# Mutating a minibinder against bacteriohemerythrin

The target is bacteriohemerythrin from a Bacteroidales bacterium.

Target sequence: MGIVDWNNNFSVAVDSIDNDHKQLISIINQLFNAMTKGEGAKVLSPLVDELYKYTIYHFNREETYFRMTNYPNALQHNQEHAMFIQKVNEFKAKVSSGKLDFSPDMLNFLRDWLLHHITNVDAMYAEHFKKYGIK

Starting binder sequence: DDEDESYEEYRREKLRMLEFLLELFEENLEKLKKYLEDNGVPEDEREKMLDEFVLLWFMIIAIILS

All structures and binding effects here are predictions, and experiments might show otherwise.

## Trial 1: asparagine in place of Lys14

Lys14, in the binder's first helix, has no lasting contact with the target. With asparagine there, the design ranks higher, and the mutation is kept. Asn14 rests against target Ile118, and binder Tyr7 and Leu24 gain contacts, so the shorter side chain may let the helix settle closer.

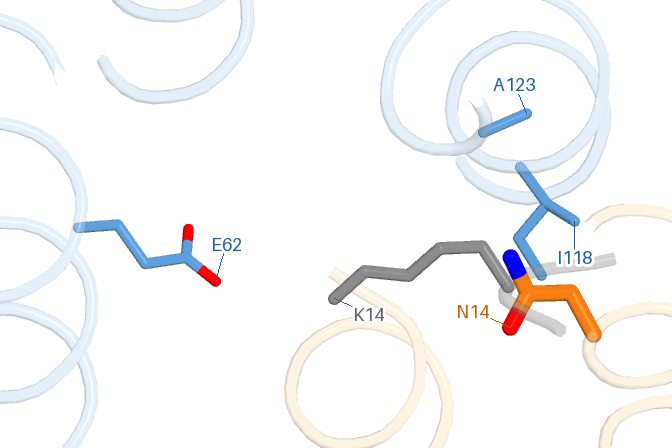
Asparagine (orange) in place of Lys14 (gray), with target Glu62, Ile118 and Ala123 (blue). Each close-up shows one of several predicted models, with close polar atoms joined by dashes; the text goes by what most predictions agree on, which may be fewer bonds.

## Trial 2: glutamate in place of Leu55

Leu55, in the binder's second helix, lies against target Phe91, Phe102 and Met106. Glutamate is predicted to weaken binding greatly. No reliable complex emerges, probably because burying a charge among these nonpolar residues is costly.

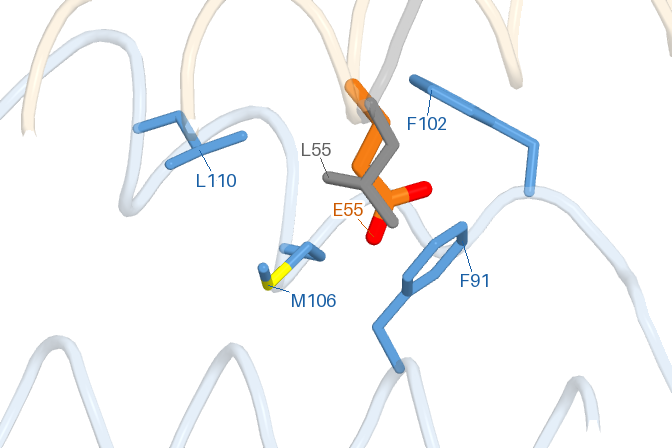
Glutamate in place of Leu55, with target Phe91, Phe102 and Met106.

## Trial 3: alanine in place of Ile64

Near the end of the second helix, binder Ile64 touches target His21. The calculation strongly disfavors alanine. The binder's placement becomes uncertain, suggesting that a methyl group fills too little space here.

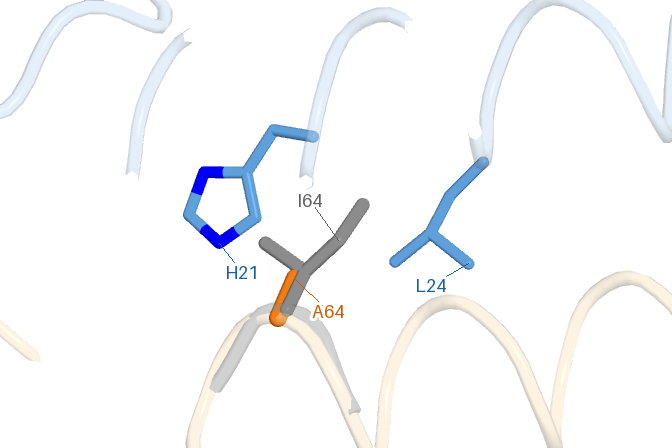
Alanine in place of Ile64, with target His21 and Leu24.

## Trial 4: valine in place of Leu18

Binder Leu18 extends from the first helix to target Leu114 and Ile118. The valine variant ranks far lower and has no dependable bound structure. Valine may fall short of this hydrophobic patch, and its branching near the backbone suits helices less well.

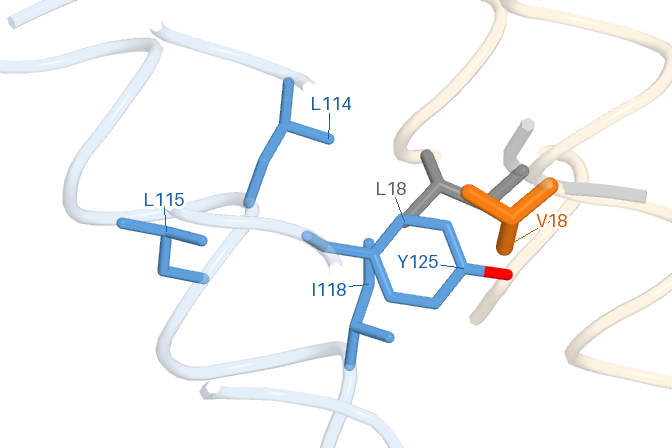
Valine in place of Leu18, with target Leu114, Leu115 and Ile118.

## Trial 5: valine in place of Phe53

In the second helix, binder Phe53 meets target Leu31, Phe32 and Met35. Valine is predicted to weaken binding. It still reaches Leu31 and Met35 but loses Phe32, so the missing aromatic contact is a likely cause.

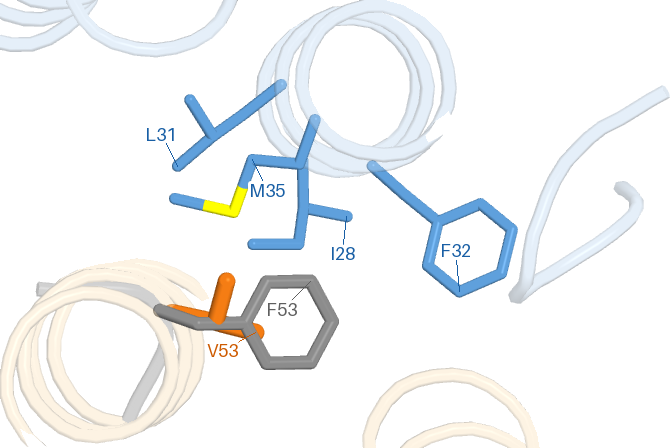
Valine in place of Phe53, with target Leu31, Phe32 and Met35.

## Trial 6: arginine in place of Met49

Binder Met49, early in the second helix, leans on target Met35. Arginine ranks far lower, and the model cannot place the binder reliably. A long, positively charged side chain may be hard to accommodate here.

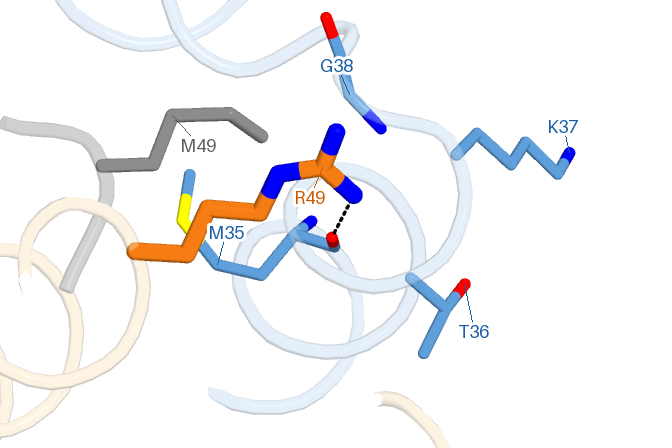
Arginine in place of Met49, with target Met35, Thr36 and Lys37.

## Trial 7: tryptophan in place of Ile63

Late in the second helix, binder Ile63 occupies a pocket of target Leu24, Leu51, Tyr54, Thr55, His58 and Phe84. Tryptophan is strongly disfavored by the calculation. No convincing complex forms, presumably because the indole ring is too large.

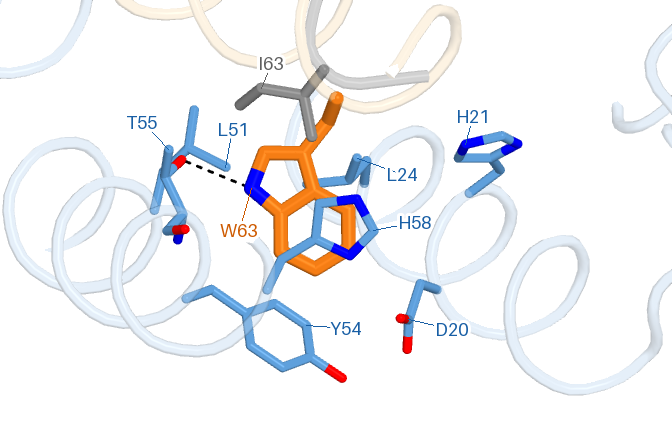
Tryptophan in place of Ile63, with target Leu24, Leu51, Tyr54 and His58.

## Trial 8: alanine in place of Glu52

Glu52, in the binder's second helix, sits against target Leu44 and Leu100. Alanine is predicted to strengthen binding and joins Asn14 in the best design so far. It touches target Leu44 and Phe102, and probably spares the cost of stripping water from a carboxylate in nonpolar surroundings.

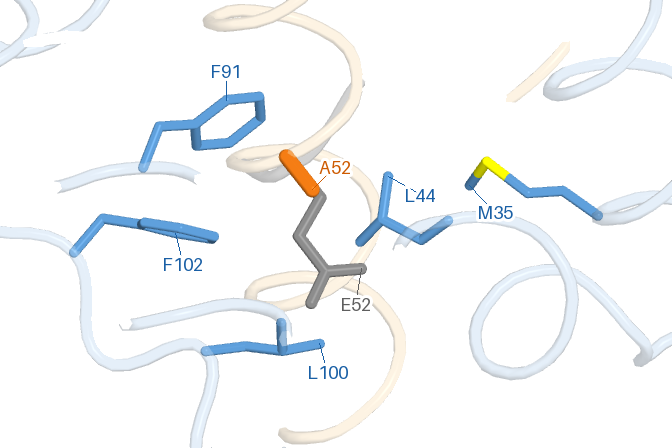
Alanine in place of Glu52, with target Leu44, Leu100 and Phe102.

## Trial 9: leucine in place of Ile60

From the second helix, binder Ile60 contacts target Leu24, Ile27 and Ile28. Leucine ranks lower, although it keeps these partners and adds target Leu51. Binder Phe20 and Leu24 lose contact with target Asn9 and Phe10, respectively, so the altered shape may shift the first helix.

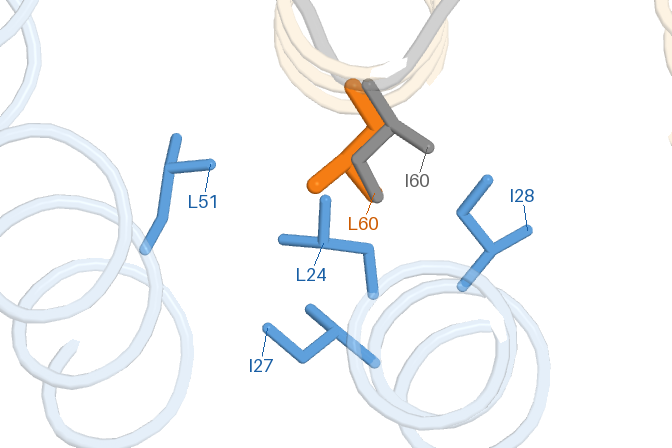
Leucine in place of Ile60, with target Leu24, Ile27, Ile28 and Leu51.

## Trial 10: leucine in place of Lys48, valine in place of Ile63

In the binder's second helix, Lys48 touches target Leu100, and Ile63 fills the pocket beside target Tyr54. The pair ranks far lower. Leu48 keeps the lysine's contact, while Val63 loses Tyr54 and gains a backbone hydrogen bond to target His58. An underfilled pocket is plausible, but neither mutation is tested alone.

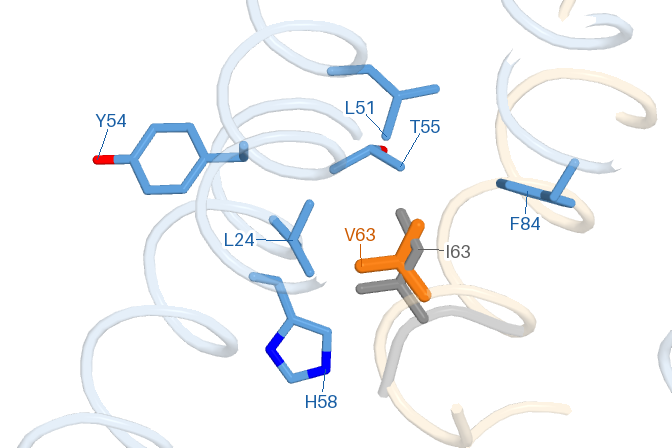
Valine in place of Ile63, with target Leu24, Tyr54, His58 and Phe84.

## Trial 11: phenylalanine in place of Ile60, asparagine in place of Ser66

Binder Ile60 meets target Leu24, Ile27 and Ile28, while the binder's terminal Ser66 hydrogen-bonds to target His58 and touches Trp113. Together the mutations are predicted to weaken binding greatly, leaving the bound arrangement uncertain. Crowding by phenylalanine or disruption of the serine's bond could be responsible.

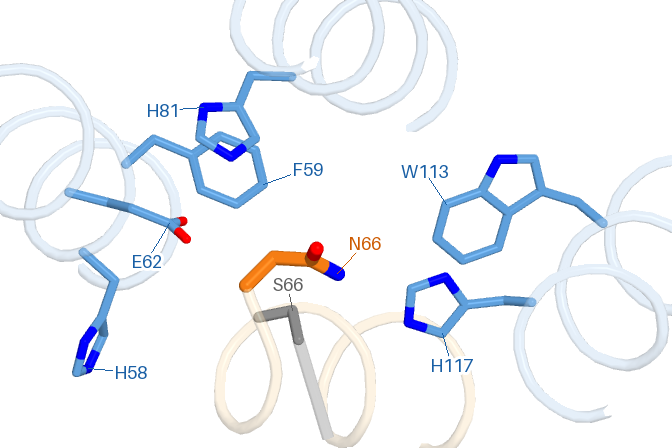
Asparagine in place of Ser66, with target His58, Phe59 and Trp113.

## Trial 12: asparagine in place of Leu24, tyrosine in place of Ser66

Binder Leu24, in the first helix, touches target Phe10, and binder Ser66 bonds to target His58. The calculation disfavors this combination. Tyr66 nestles among target histidine and aromatic rings and hydrogen-bonds to target Glu80, but Asn24 has no stable partner and binder Leu21 also leaves Phe10. These losses may outweigh the new contacts, though either mutation could be harmful.

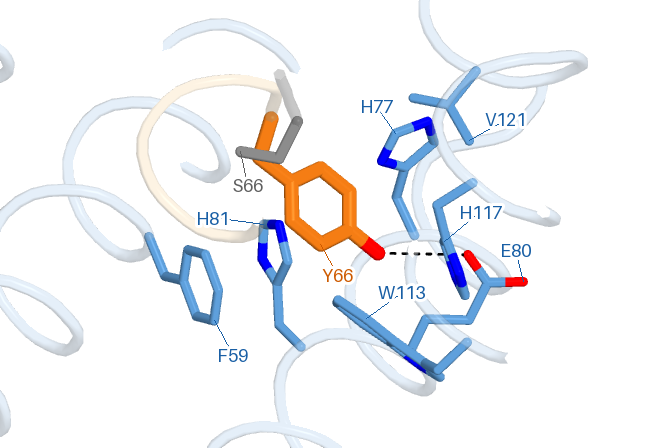
Tyrosine in place of Ser66, with target Phe59, Glu80, His81 and Trp113.

## Trial 13: isoleucine in place of Phe20, methionine in place of Phe58

Binder Phe20, in the first helix, covers target Asn9 and Phe10. Binder Phe58, in the second, meets target Leu107, Leu110 and Phe129. The ranking is essentially unchanged, and neither mutation is kept. Ile20 retains Phe10 and Met58 retains the leucines, suggesting that neither position needs a ring.

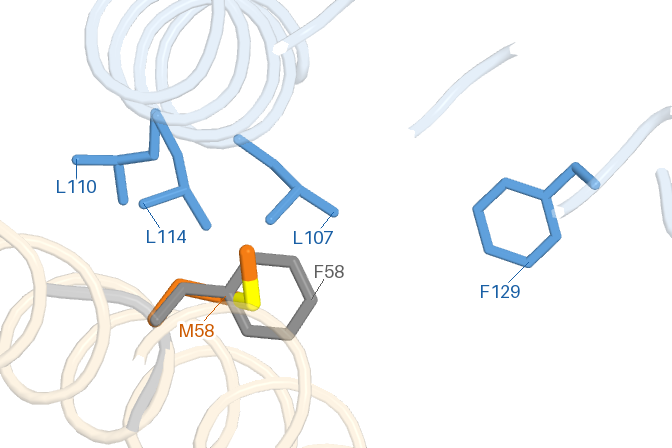
Methionine in place of Phe58, with target Leu107, Leu110 and Phe129.

## Trial 14: aspartate in place of Met49, leucine in place of Ile63

Binder Met49 touches target Met35 and Gly40, and binder Ile63 sits in the pocket around target Tyr54. The calculation strongly favors the pair, and both are carried forward. Asp49 stays against Met35, while Leu63 trades target His58 for Leu51 and Phe59. Leucine may fit the pocket better, and aspartate may suit the start of a helix, but their contributions cannot be separated.

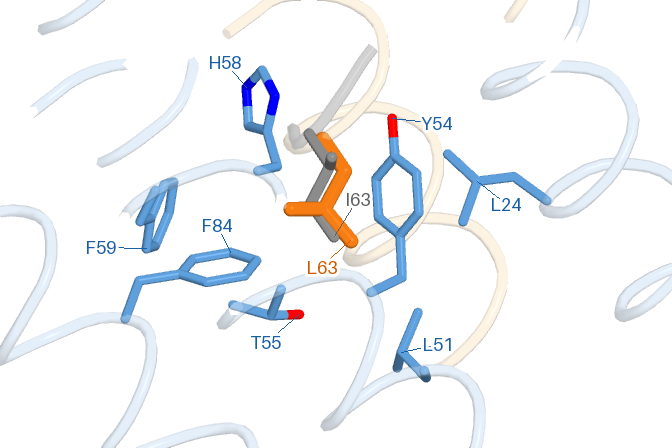
Leucine in place of Ile63, with target Leu51, Tyr54, His58 and Phe59.

## Trial 15: arginine in place of Asn39

Asn39 ends the binder's first helix without consistently touching the target. Arginine ranks about the same and is not kept. It hydrogen-bonds to the backbone of target Met35, perhaps merely replacing a bond to water.

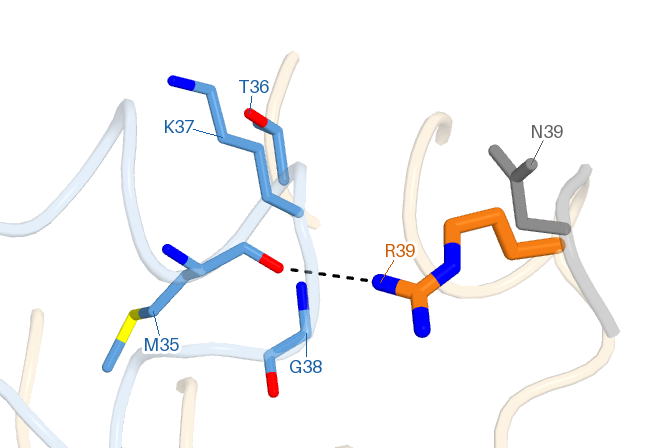
Arginine in place of Asn39, with target Met35, Thr36 and Lys37.

## Trial 16: threonine in place of Arg16

Binder Arg16, in the first helix, hydrogen-bonds to the backbone of target Asn9. Threonine is predicted to weaken binding. It makes no persistent contact, probably because it is too short to span the gap.

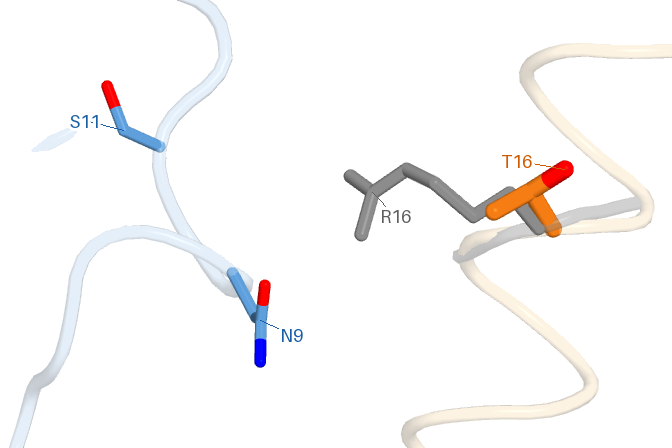
Threonine in place of Arg16, with target Asn9 and Ser11.

## Trial 17: valine in place of Asp49

In the best design so far, Asp49 touches target Met35. Valine ranks far lower despite keeping that contact. Scattered gains and losses elsewhere do not clearly explain the drop. Aspartate's charge, or valine's poorer fit to a helix, may matter.

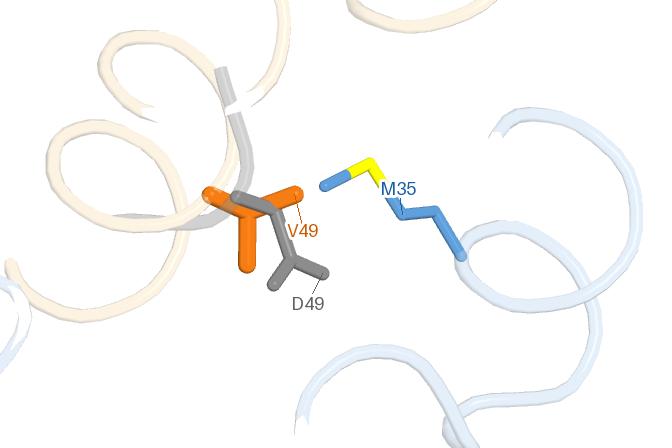
Valine in place of Asp49, with target Met35.

## Trial 18: phenylalanine in place of Asn14, valine in place of Leu63

Binder Asn14 only grazes target Asp122, while binder Leu63 fills the pocket that includes target Leu51, Tyr54 and Phe59. The double mutant ranks lower. Phe14 gains target His117, Ile118 and Val121, but Val63 loses those pocket residues, and binder Ser66 loses its bond to target His58. Poor pocket filling is again plausible, though phenylalanine may contribute.

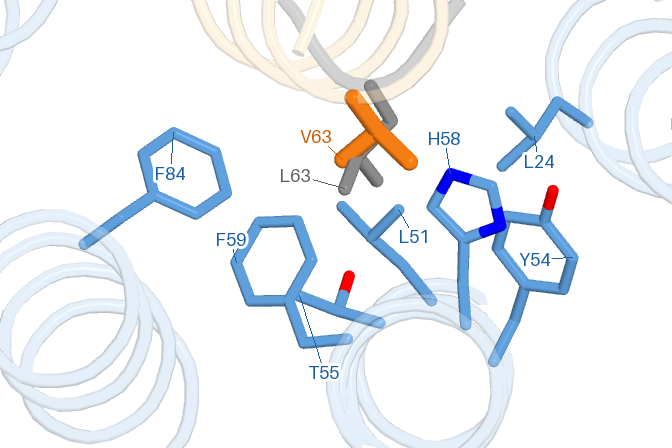
Valine in place of Leu63, with target Leu51, Tyr54, His58 and Phe59.

## The final design

The best design overall comes from trial 14 and ranks far higher than the start. It carries asparagine in place of Lys14, aspartate in place of Met49, alanine in place of Glu52 and leucine in place of Ile63, and its interface is predicted with confidence.

Final binder sequence: DDEDESYEEYRRENLRMLEFLLELFEENLEKLKKYLEDNGVPEDEREKDLDAFVLLWFMIIALILS

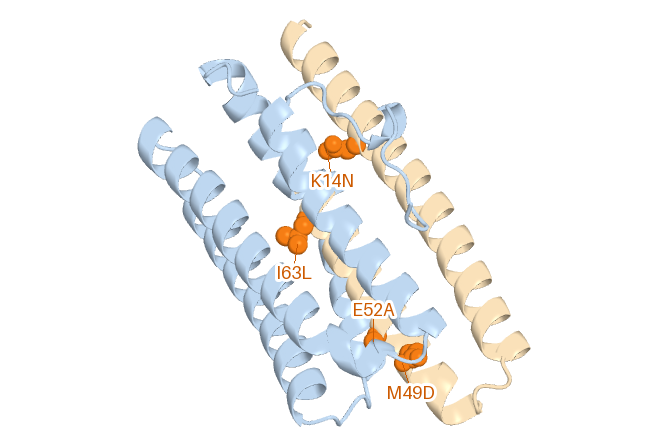
The final complex, with the target pale blue, the binder pale orange and the mutated side chains as orange spheres.

## What this target wants from a binder

The predictions favor a largely hydrophobic second helix with closely fitted side chains. Binder Phe53 lies against target Phe32, Leu55 against target Phe91 and Phe102, Ile60 against target Ile27 and Ile28, and Ile64 against target His21. At position 63, the highest-ranked design fills the target's Tyr54 pocket with leucine. Alanine is favored over glutamate at 52, and aspartate over valine at 49.

On the binder's first helix, the predictions favor asparagine over lysine at 14, leucine at 18 beside target Ile118, and arginine at 16 to reach the backbone of target Asn9. Nonpolar side chains at 20, 21 and 24 probably help by covering target Phe10.

The calculation disfavors glutamate at 55, arginine at 49, leucine at 60, tryptophan at 63, and the smaller side chains tried at 16, 18, 53 and 64. Valine at 63 and replacements for Ser66 also look unfavorable, though they appear only in paired mutations. Added contacts alone do not ensure stronger predicted binding, especially when existing ones are lost.